# Side-chain replacements in a minibinder against Weissella DprA

The target is the DNA-protecting protein DprA from Weissella, possibly a single domain of it. Its site is largely helical, with a nonpolar stretch bordered by loops that carry charged residues. The binder is a 66-residue minibinder that meets it with three helices and a loop.

Target sequence: MKQRDFLLWLLLVPGVGIVGRTRVWEYMVAHGLNELSIQEVHQLAGVPQQQRASSRVFCQSDVATRQFEKLKTTHYVTIADEEYPTWLAEIDCPPVVLFYQGNFLFARYPGVAIVGTREMSSYGEQIVKGFVPAFVDAGIITISGLATGIDEAVHRETLAHHGATVGVIGTGLEVAYPRRRDGLQSQVVESGVVVSEYLPWVGPAKHQFPERNRIIAGLCAACLVVEAKNRSGSLITANLALAANRDIYAVPGRIDTMLSGGTNALIAAGAIPALTPADIINNSF

Starting binder sequence: MRFSRRRRYRRRLFLGMSPRKQRLFQFLMELVMEMLEDGDDDYDGDFYDYMYEIYGDFLYIIRERR

At the start, binder helix 2 lies along the target surface formed by I236, L242, L266 and A269. Helix 1 reaches target E90 and D92, an acidic loop approaches target K206, and helix 3 touches target I18, C93 and P210.

Every structure and outcome here is computed, and none is measured in an assay. Each round is compared with the reference, the best design up to that point.

## Round 1: R to F at position 20, D to K at 40, F to L at 47

Predicted affinity decreases, and the starting design remains the reference. Binder R20 hydrogen-bonds to the backbone of target G270 and A271, whereas F20 has no donor and only grazes target A269. Binder K40 gives up the salt bridge from D40 to target K206, and L47 keeps target P210 while adding H207. Binder D46 also leaves target G17 and I18. The lost polar contacts are a plausible cause, though no single replacement can be blamed.

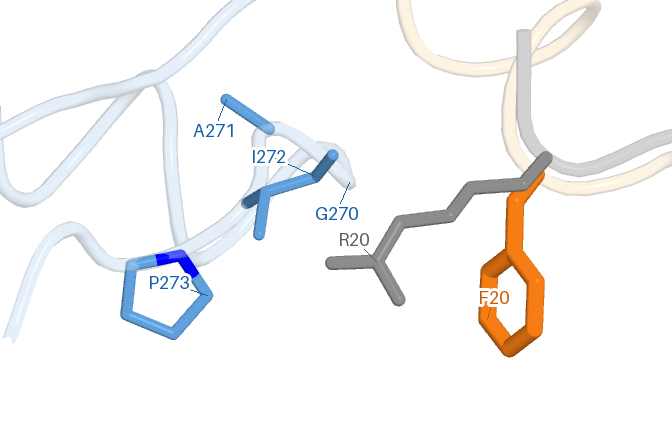
R to F at binder position 20 near target G270, A271 and I272, with the old side chain gray, the new one orange and target residues blue. Dashes in these pictures mark polar contacts in a single prediction; some don't hold up in repeat predictions, and the text doesn't count them.

## Round 2: D to H at position 46

Computed binding holds about level, so the reference stays. Binder D46 packs against target G17 and hydrogen-bonds to the backbone of I18, while H46 finds no lasting partner. A new hydrogen bond from binder D44 to target H207 may offset the loss.

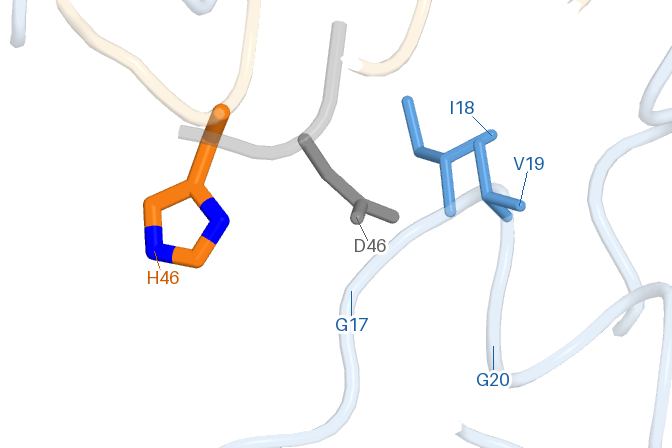
D to H at binder position 46, beside target G17, I18, V19 and G20.

## Round 3: L to W at position 28, Y to W at 43, D to L at 44

This variant underperforms in silico by a wide margin and is dropped. It cannot be placed on the target with confidence, so its contacts are unknown. In the reference, binder L28 fits among target A238, N239 and L266, and binder Y43 rests on target K206 and H207, with D44 just brushing H207. Tryptophan may be too bulky at 28, but the other replacements could also contribute.

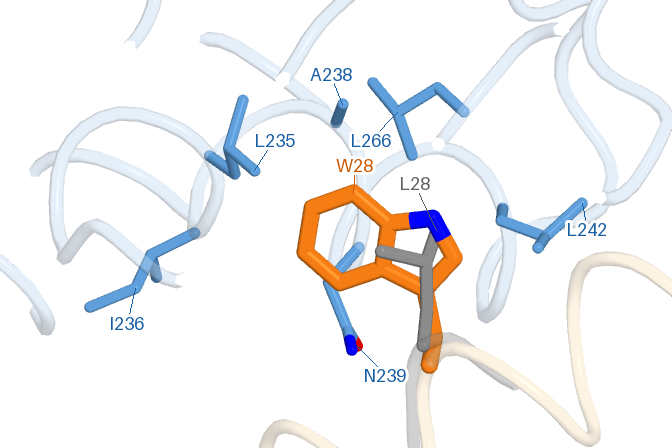
L to W at binder position 28, with target A238, N239, L242 and L266.

## Round 4: L to Y at position 24

Computed binding goes down, and leucine stays. Binder L24 nestles among target L242, I248, A269, G270 and A271, but Y24 retains only A269. Nearby, binder R20 loses its hydrogen bond to target G270, and binder K21 loses its links to target N245 and D247. Tyrosine seems to sit poorly in this nonpolar pocket and to unsettle its neighbors.

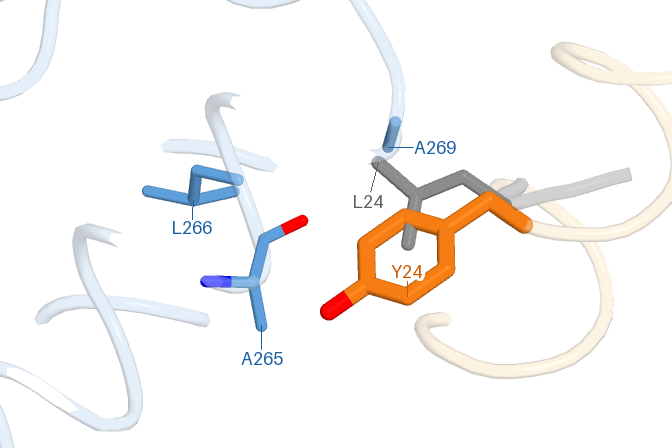
L to Y at binder position 24 near target A265, L266 and A269, with the old binder overlaid on the new pose.

## Round 5: R to S at position 20, K to R at 21, Y to N at 55

Predicted affinity decreases sharply, leaving the reference unchanged. No reliable binding arrangement emerges. The replacements affect the hydrogen bonds from binder R20 to target G270 and A271, from binder K21 to target N245, and from binder Y55 to target N239. Serine and asparagine are much shorter than the residues they replace and may not reach, but their effects cannot be separated from that of R21.

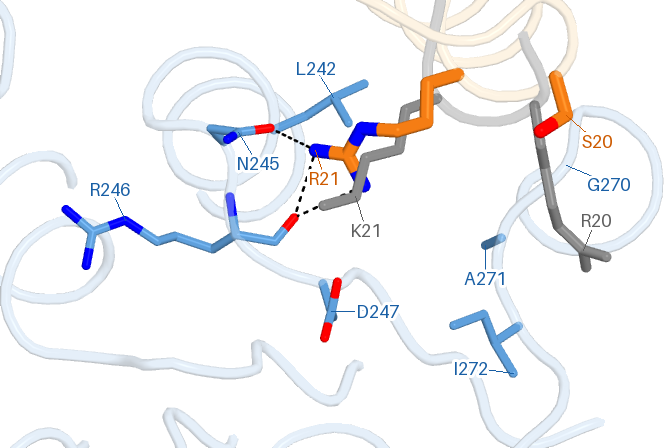
K to R at binder position 21 and R to S at 20, with target N245, D247, G270 and A271.

## Round 6: Y to F at position 9, L to V at 13, M to E at 51

The design underperforms in silico and is set aside. Binder F9 packs along target E90, I91 and D92 but lacks the hydroxyl that bonds Y9 to the E90 backbone. Binder V13 scarcely reaches target N245, against which L13 packs. Binder E51 loses the contact of M51 with target L240, a poor partner for a carboxylate. The whole binder also shifts, pulling its D46 away from target G17 and I18, so the cost may be spread widely.

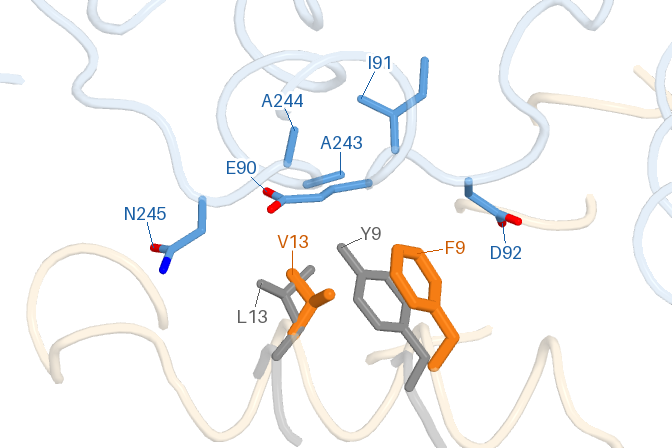
Y to F at binder position 9 and L to V at 13, with target E90, D92, A244 and N245.

## Round 7: D to S at position 44

Predicted affinity increases, and this design becomes the reference. Binder D44 only brushes target H207, and S44 has no persistent contact. Elsewhere, binder Y9 gains packing on target E90 and binder M29 on target N239, while binder E53 and Y55 lose their links to target R23 and N239. These contacts do not clearly explain the gain. Removing a charge from the crowded acidic loop may help it settle.

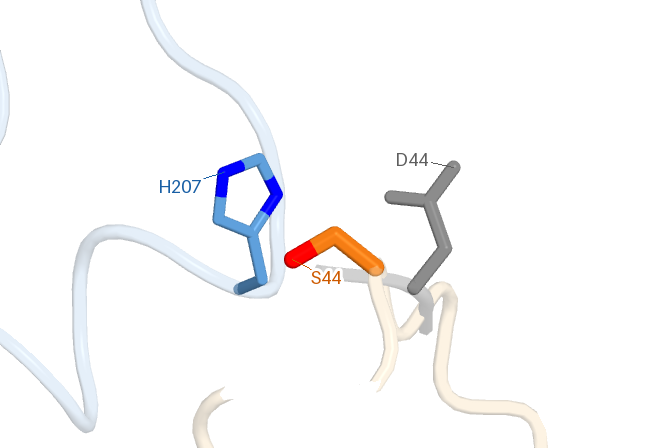
D to S at binder position 44, near target H207.

## Round 8: K to R at position 21, L to F at 24, F to L at 25

Computed binding goes up, and all three replacements enter the reference. Binder F24 keeps the pocket contacts of leucine and adds target L266. Binder L25 covers target L242 and A243 just as F25 does. Binder R21 still touches target L242 and N245, but trades the D247 salt bridge for a hydrogen bond to the R246 backbone. Binder R20 lets go of target G270.

Fuller packing at 24 is a plausible contributor, though it is not tested alone. The pocket evidently accepts a ring, so the trouble in round 4 may be the tyrosine hydroxyl, or the larger F25 beside it.

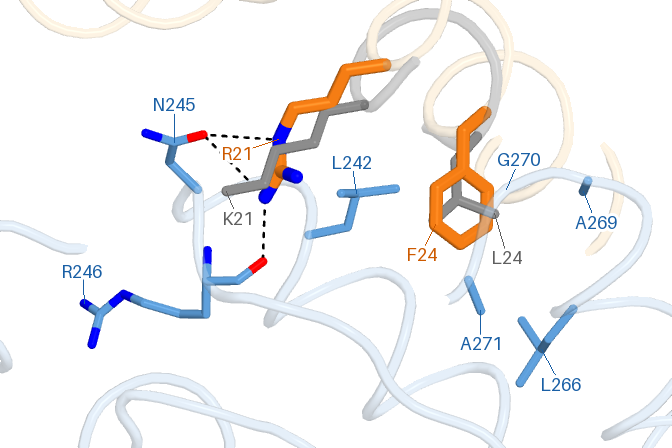
L to F at binder position 24 and K to R at 21, with target L242, N245, R246, L266 and A269.

## Round 9: F to Y at position 14

Predicted affinity is essentially unchanged, and F14 is retained. Binder F14 lightly touches target A243, and Y14 also skims target D92. Binder E34 gains a salt bridge to target R231 as binder R6 loses a hydrogen bond to target E90. This peripheral position appears to tolerate a hydroxyl.

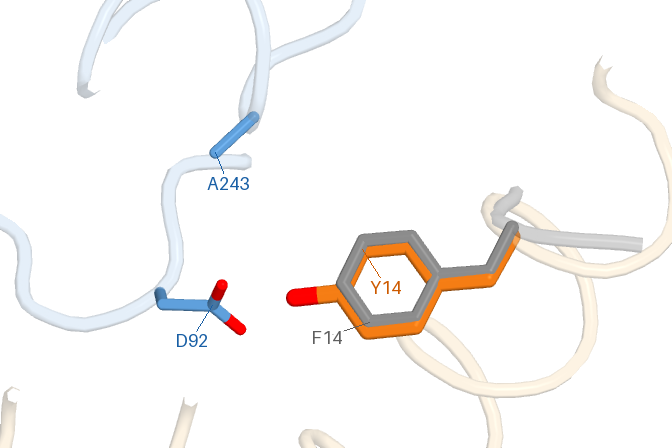
F to Y at binder position 14, with target D92 and A243.

## Round 10: M to I at position 51

Computed binding goes down steeply, so methionine stays. Binder M51 has light contact with target N239 and L240, and I51 with L240 alone. Binder R6 loses its bond to target E90, but that also happens in round 9 at no apparent cost. The contacts do not account for so large a drop. A rigid, branched side chain may disturb helix 3 where flexible methionine fits.

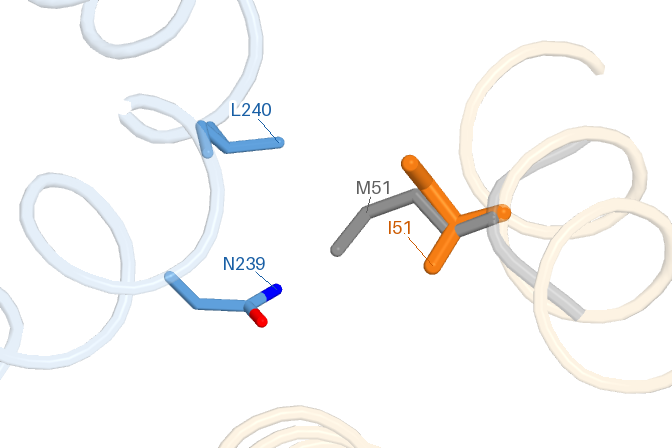
M to I at binder position 51, with target N239 and L240.

## Round 11: M to F at position 29

The replacement underperforms heavily in silico and is not kept. Binder M29 skims target N239 and A243, while F29 skims only N239. Binder L28 loses target A238, and binder F47 loses target I18 and R214, although binder Y50 picks up R214 and L240. The ring may force a rearrangement of the packing on helices 2 and 3.

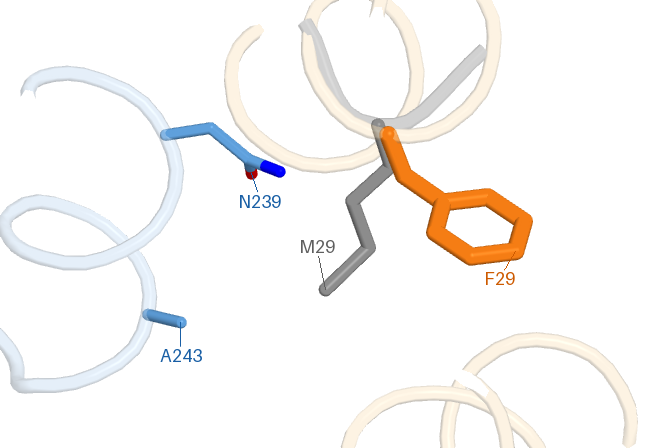
M to F at binder position 29, with target N239 and A243.

## Round 12: L to Y at position 31, F to L at 47, Y to W at 48

A large decrease in predicted affinity leaves the reference in place. Binder Y31 improves on the light touch of L31, packing against target R231 and L235 and bonding to the R231 backbone. However, binder L47 gives up target I18, E211 and R214, and binder W48 loses the hold of Y48 on target H207 and P210. Binder D46 also releases target V19. The losses along helix 3 probably outweigh the gain at 31.

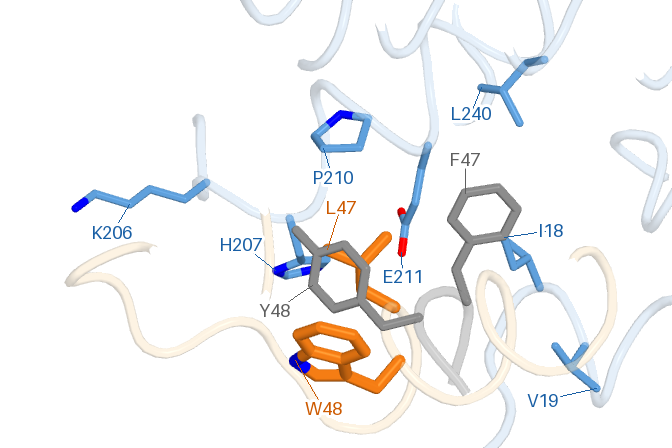
F to L at binder position 47 and Y to W at 48, with target I18, H207, P210 and E211.

## Round 13: L to A at position 15, L to V at 31, D to E at 40

Computed binding goes down substantially, and none of these is carried forward. Binder position 15 has no stable target contact before or after. Binder V31 loses a faint contact with target R231, and binder E40 one with target K206. Further away, binder R6 loses its bonds to target E90 and I91, and binder R10 its salt bridge to target D92. The smaller side chains may weaken the binder's own packing and so loosen helix 1.

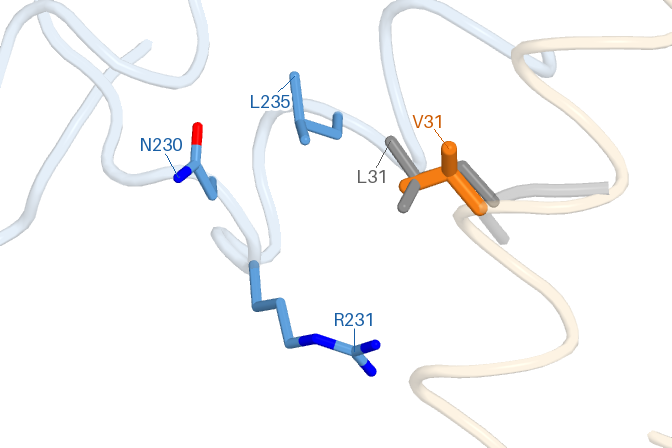
L to V at binder position 31, with target N230, R231 and L235.

## Round 14: Y to F at position 43

Predicted affinity decreases markedly, so Y43 remains. Binder F43 packs against target P210, even though Y43 has no consistent target contact in this reference. Meanwhile, binder D46 loses target V19 and binder F47 loses target I18. The hydroxyl may help shape the loop that positions helix 3.

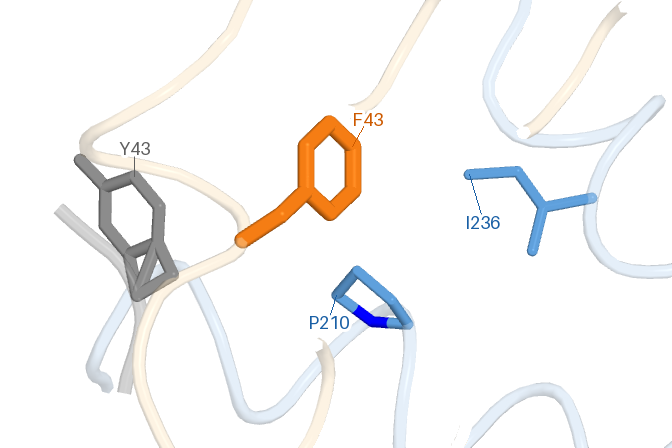
Y to F at binder position 43, with target P210 and I236.

## Round 15: Y to S at position 50

The variant outperforms the reference in silico and takes its place. Binder Y50 packs against target V19, D92 and C93 and hydrogen-bonds to D92, whereas S50 just grazes V19 and C93. In exchange, binder Y48 gains a hydrogen bond to the target H207 backbone and packing on E211, and binder D41 gains packing on target K206. Removing the ring may let helix 3 and the loop seat better.

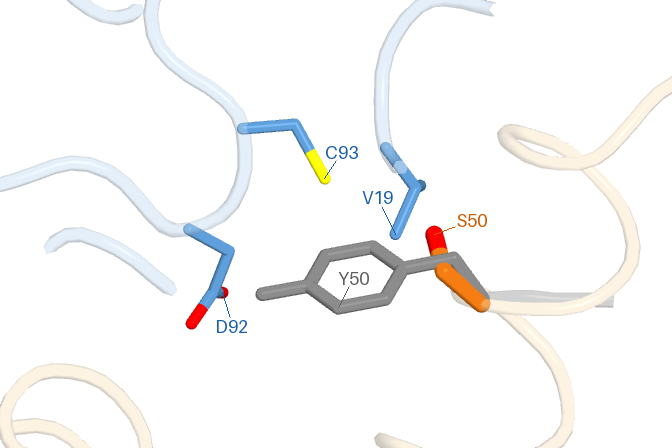
Y to S at binder position 50, with target V19, D92 and C93.

## Round 16: D to E at position 42

Computed binding hardly moves, and the reference keeps D42. Binder D42 has no regular partner, while the longer E42 forms a salt bridge with target K206. Binder D41 loses that same bridge, so one acid appears simply to stand in for another.

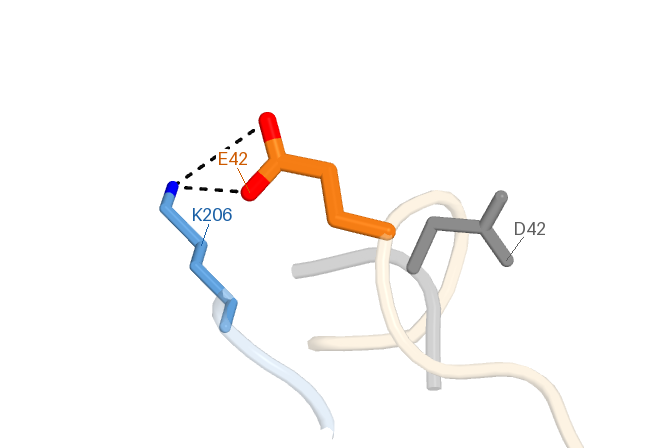
D to E at binder position 42, with target K206.

## The final design

The best design is that of round 15. It carries K to R at position 21, L to F at 24, F to L at 25, D to S at 44 and Y to S at 50. It far outperforms the start in silico, and its interface is predicted with confidence.

Final binder sequence: MRFSRRRRYRRRLFLGMSPRRQRFLQFLMELVMEMLEDGDDDYSGDFYDSMYEIYGDFLYIIRERR

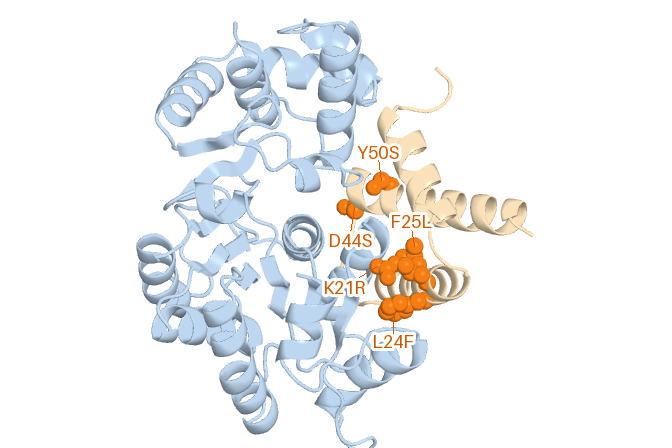
The final complex, with the target pale blue, the binder pale orange and the side chains that differ from the start as orange spheres.

## What this target wants from a binder

The predictions favor a nonpolar face on binder helix 2. F24 fills the pocket around target L242, I248 and L266, supported by binder L25, F27, L28, V32 and M35. Charged partners line the edges: binder R6 and R10 at target E26 and D92, binder R21 at target N245 and R246, binder D38 at target R231, and a loop acid at target K206.

On helix 3, the favored arrangement has aromatic F47 and Y48 against the target surface around H207, P210 and R214. Binder D46 bonds to the backbone of target I18 to G20, although histidine there is tolerated in an earlier design. Small, neutral serine is preferred at binder positions 44 and 50.

The predictions argue against tyrosine at binder position 24, phenylalanine at 29 or 43, and isoleucine at 51. Leucine at 47, tryptophan at 28 and the loss of R20 also call for caution, though they appear only within losing combinations. A new contact is favored only if the neighboring contacts survive it, and residues that scarcely touch the target can still strongly affect predicted binding.